Scientist: The target is a DUF600 domain-containing protein from Sphingobacterium: MKTIDEIYHAIADNIKTVIGEEWGSAELKIETIGTMVSFTGEYADLTMDKKQINVDEFDFQLTFDILELHRITTANESNKWNKATVHLTSAGKFSMEFSWDQRYYDEIDRLSKQ

The starting nanobody, numbered sequentially along its chain, is: DVQLVESGGGSVQAGGSLRLSCAASGRTDSTKYMAWFRQAPGKEREFVVAISVSSGKPSYADSVKGRFTISVDNAKDTVYLQMNSLKPEDTAVYYCAALTHRTVDPNDPSYWGLGTQVTVSS

Colleague: Every structure and outcome here is a prediction, and no binding has been measured.

Scientist: What does R102W do in the binder's CDR3?

Colleague: R102 lies against target F39, F60 and T63, pairs backbones with V37, and hydrogen-bonds to T63 and the V55 and F58 backbones. The variant scores below the starting design and has no reliable pose. A rigid indole probably cannot reproduce arginine's reach and multiple hydrogen bonds.

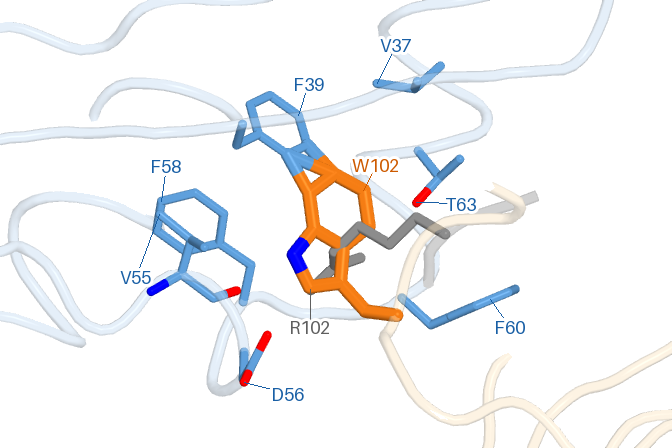
R102W near target V37, F39 and F60, with the old side chain gray, the new one orange and target residues blue. In every panel, a dashed line is a polar contact in that particular model; the text goes by what most predictions agree on, which may be fewer bonds.

Scientist: And R102F together with T103N?

Colleague: Beside that arginine, binder T103 only grazes target T35, M36 and F60. The pair scores below the start, with no dependable placement. Either replacement could be responsible.

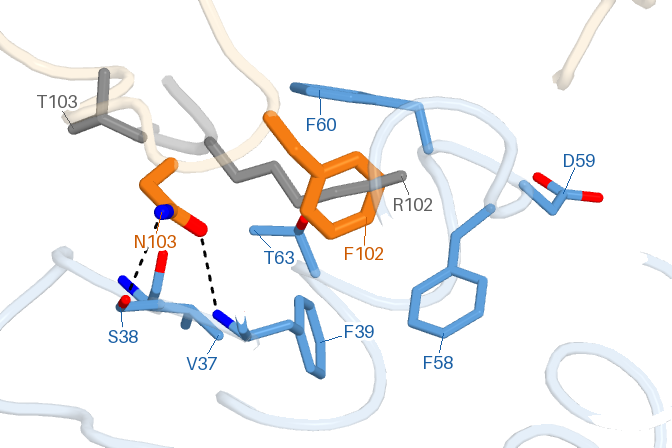
R102F and T103N near target V37, F39 and F60.

Scientist: What about R102F alone?

Colleague: It exchanges the same hydrogen-bonding arginine for a nonpolar ring, and also scores below the start. The pose is uncertain, so T103N isn't needed for that effect.

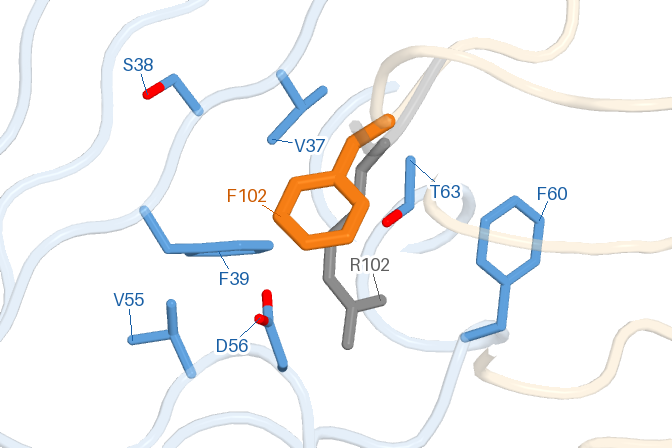
R102F near target F39, V55 and F60.

Scientist: How does the smaller R102L fare?

Colleague: Leucine offers an aliphatic chain where arginine meets target F39, F60 and T63. It scores below the start, again without a trustworthy pose. Since hydrophobic residues of different sizes all lose, arginine's polar tip likely matters.

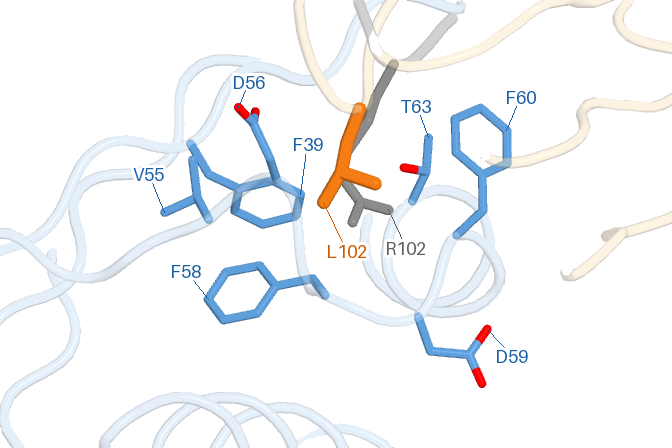
R102L near target F39, F60 and T63.

Scientist: What happens with S52K in CDR2?

Colleague: Binder S52 just brushes target D56. Lysine scores below the start, and no clear pose emerges. Despite the nearby negative charge, there may be too little room for a long side chain.

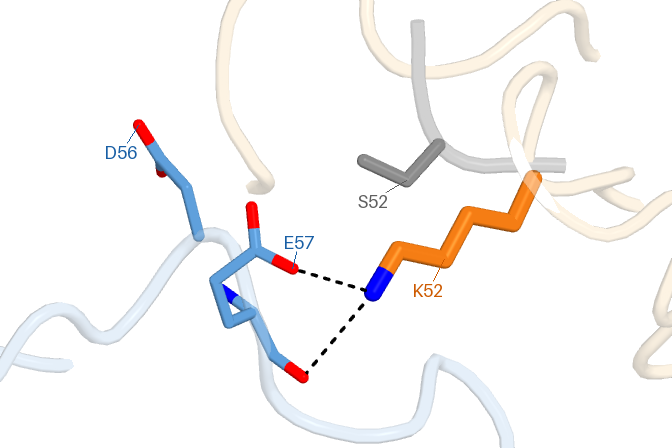
S52K near target D56 and E57.

Scientist: What about K32R in CDR1 with P106V in CDR3?

Colleague: Neither original residue touches the target consistently. Together the replacements score above the start and become the current lead. The pose shifts: R32 forms a salt bridge with target D56, while V106 pairs backbones with T35 and rests on T35, F64 and L67. Binder Y33 gains a hydrogen bond to the F58 backbone, and R102 leaves V37 and F39. Valine supplies a backbone NH that proline lacks, which plausibly helps, but the credit can't be divided.

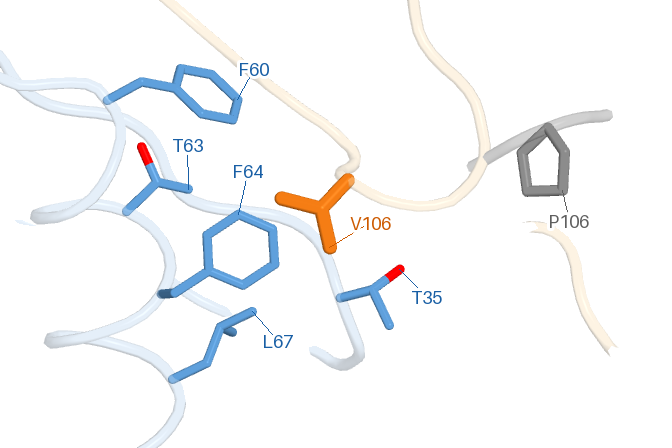
P106V near target T35, F64 and L67, with the old binder laid onto the new pose.

Scientist: From there, what does S59I do in CDR2?

Colleague: In the starting pose, binder S59 touches target F60 and hydrogen-bonds to its backbone and to D59. Isoleucine scores far below the current lead and cannot be placed reliably. Losing the small hydroxyl is a likely cause.

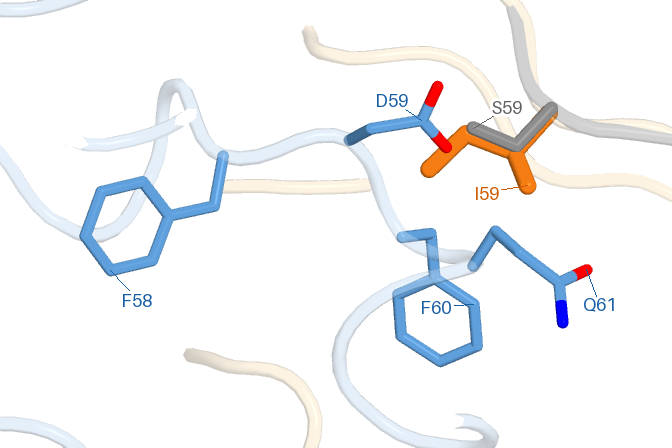
S59I near target D59, F60 and Q61, with the variant laid onto the earlier design's pose.

Scientist: And R102L combined with T103Y?

Colleague: Binder R102 now lies on target T40, and T103 on M36 and S38, all in a strand. This trial scores far below the current lead, leaving the pose unresolved. Tyrosine might crowd the strand, though R102L already loses alone in the starting design.

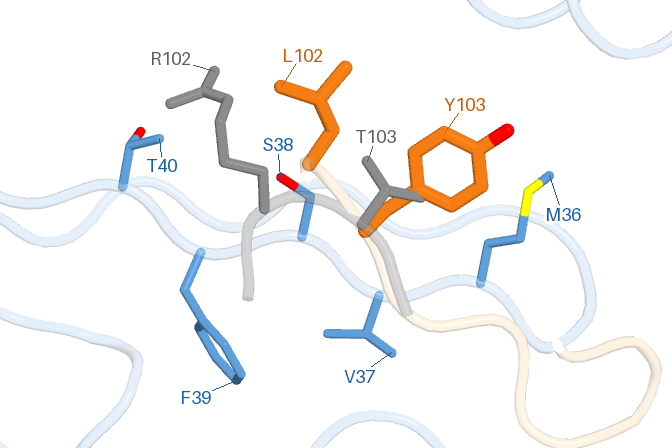
R102L and T103Y near target M36, S38 and T40.

Scientist: How about S54Y in CDR2?

Colleague: Binder S54 makes only glancing contact with target D56 and E57. With tyrosine, the design scores far below the current lead and has no convincing pose. A bulky ring may fit poorly beside these acidic residues.

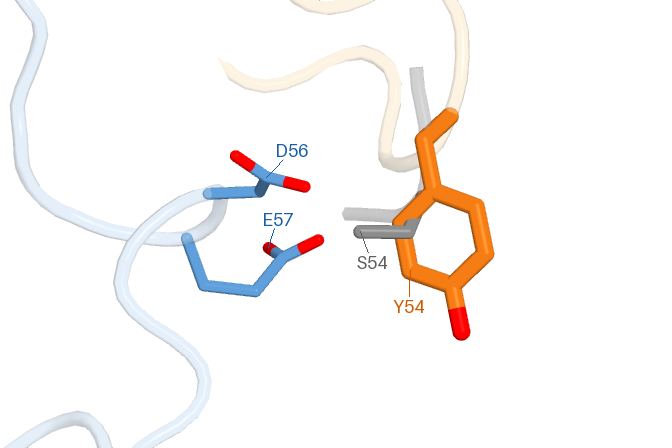
S54Y near target D56 and E57.

Scientist: What does S110D do in CDR3?

Colleague: Binder S110 has no lasting contact with the target. The replacement scores far above the current lead and is carried forward. Aspartate has no lasting contact either, and binder D105 stops packing on target T35, so the contacts don't explain the gain.

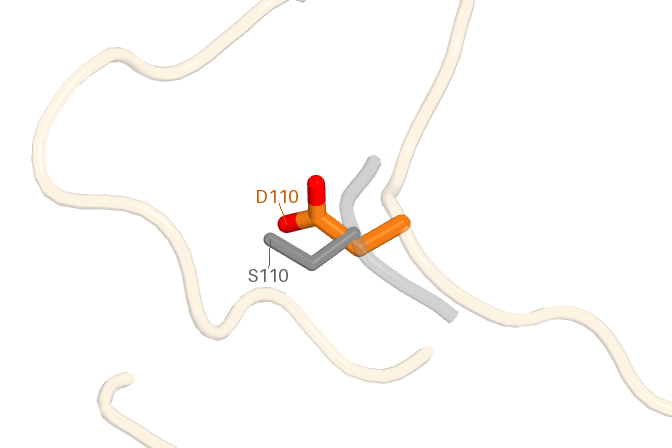
S110D, with no target residue close enough to be drawn.

Scientist: What about S52Y?

Colleague: Binder S52 now hydrogen-bonds to the backbone of target D56. Tyrosine scores far below the current lead. It leans on D56 without that bond, and binder Y33 loses its bond to the F58 backbone. As with lysine, the position seems to prefer something small.

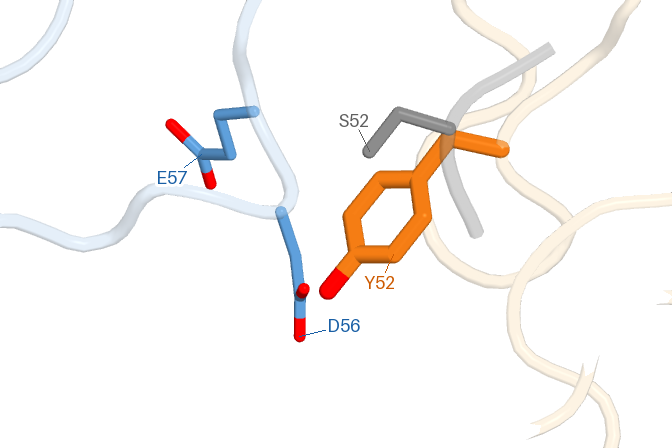
S52Y near target D56 and E57.

Scientist: And D105P in CDR3?

Colleague: Binder D105 hydrogen-bonds to target T35 and sits against M36. The proline variant scores far below the current lead. P105 keeps no steady contact, and binder Y33 and S52 lose their bonds to the target backbone. Proline removes the carboxylate and constrains the loop, which may disturb the wider interface.

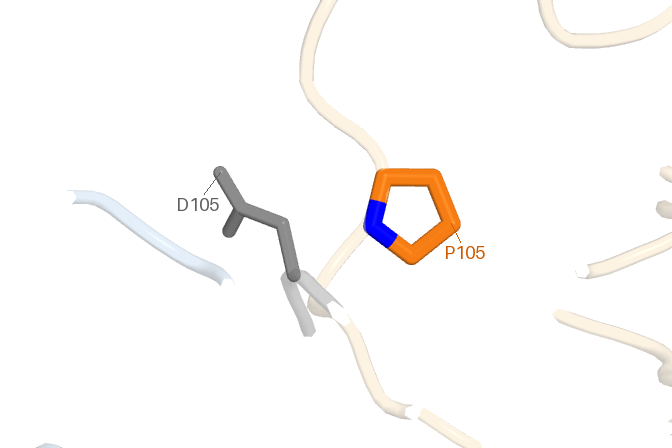
D105P with the old binder laid onto the new pose and no target residue close enough to be drawn.

Scientist: How does L99Y in CDR3 compare?

Colleague: Binder L99 rests on target F60. Tyrosine scores above the current lead and takes its place. Y99 still meets F60, where an aromatic partner may fit better. Binder R32 gains a hydrogen bond to the V55 backbone, S52 switches its bond from the D56 backbone to that of F60, and S59 bonds to Q61.

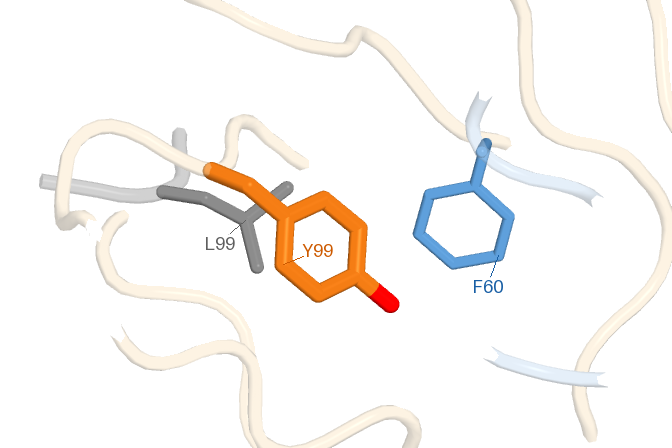
L99Y near target F60.

Scientist: What about Y33T in CDR1 with T103A?

Colleague: Binder Y33 hydrogen-bonds to the target's F58 backbone and covers D59 and F60, while T103 meets M36 and S38. The combination scores far below the current lead. T33 retains only F60 and A103 only M36, and the bonds that arrived with L99Y disappear. Both smaller side chains probably leave gaps, though their shares are unknown.

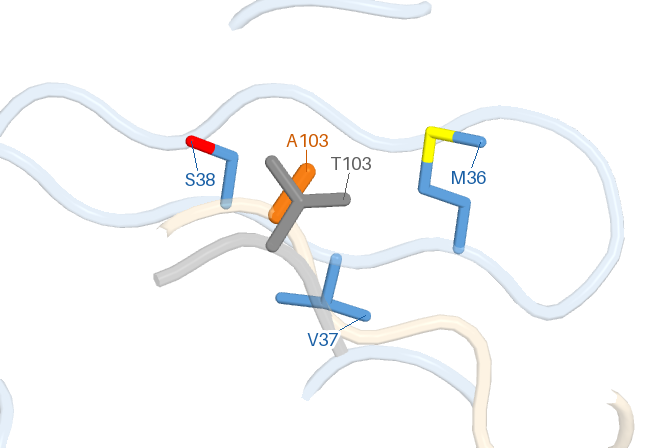
T103A near target M36, V37 and S38.

Scientist: And Y33L with S59Y?

Colleague: Binder Y33 holds those same contacts, and S59 touches and hydrogen-bonds to target Q61. These replacements score far below the current lead, with no credible pose. Leucine cannot make tyrosine's side-chain hydrogen bond, but either change could contribute.

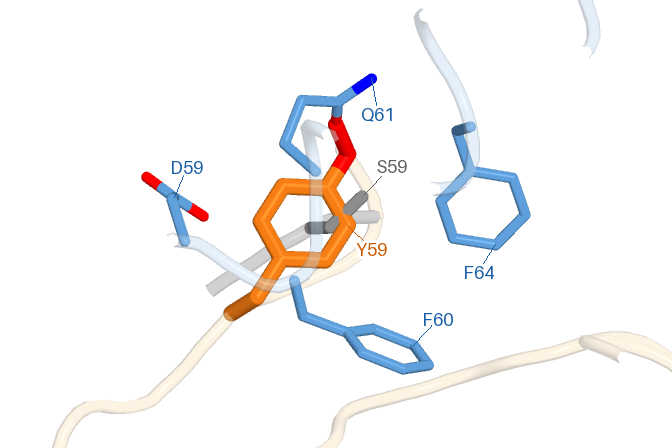
S59Y near target D59, F60, Q61 and F64.

Scientist: What does S59Y do by itself?

Colleague: It replaces only the serine bonded to target Q61, and scores below the current lead. Y59 spreads over F60, Q61 and F64 but loses the hydrogen bond. As with isoleucine, bulk seems a poor substitute for a small hydroxyl. The steeper drop for the pair suggests that Y33L adds a cost.

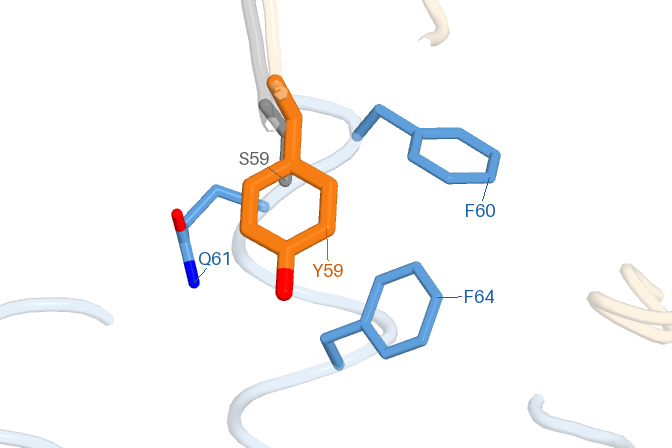
S59Y near target F60, Q61 and F64.

Scientist: How about N107D in CDR3?

Colleague: Binder N107 scarcely reaches target T35. Aspartate scores about level with the current lead and isn't kept. D107 settles against T35, and binder V106 adds packing on T35, T63 and L67, so extra contact alone need not help.

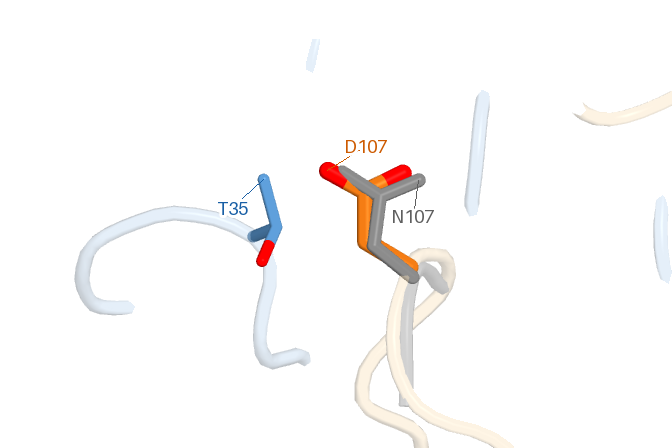
N107D near target T35.

Scientist: Which design is best overall?

Colleague: The one carrying K32R, L99Y, P106V and S110D, which scores far above the start and has a confidently predicted interface: DVQLVESGGGSVQAGGSLRLSCAASGRTDSTRYMAWFRQAPGKEREFVVAISVSSGKPSYADSVKGRFTISVDNAKDTVYLQMNSLKPEDTAVYYCAAYTHRTVDVNDPDYWGLGTQVTVSS

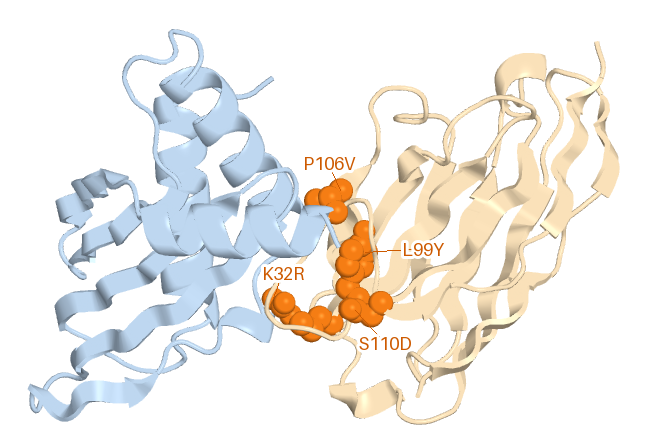
The whole final complex, with the target pale blue, the binder pale orange and side chains that differ from the start as orange spheres.

Scientist: What does this target want from a binder?

Colleague: The predictions favor aromatic and small nonpolar side chains around target F60, supplied by binder Y33, F47, A50 and Y99, with F47 and V106 also covering F64. Positive charges suit the acidic residues nearby: binder R32 pairs with target D56, and K57 with D59. In CDR3, V104 and V106 pair backbones with target V37 and T35, while T103 and D105 lie against M36 and D105 hydrogen-bonds to T35.

They also favor small serines at binder positions 52, 54 and 59, arginine at 102 and, for reasons the contacts don't show, aspartate at 110. The changes to avoid are bulk at those serines, hydrophobic replacements for R102, proline at 105 and probably loss of the tyrosine at 33.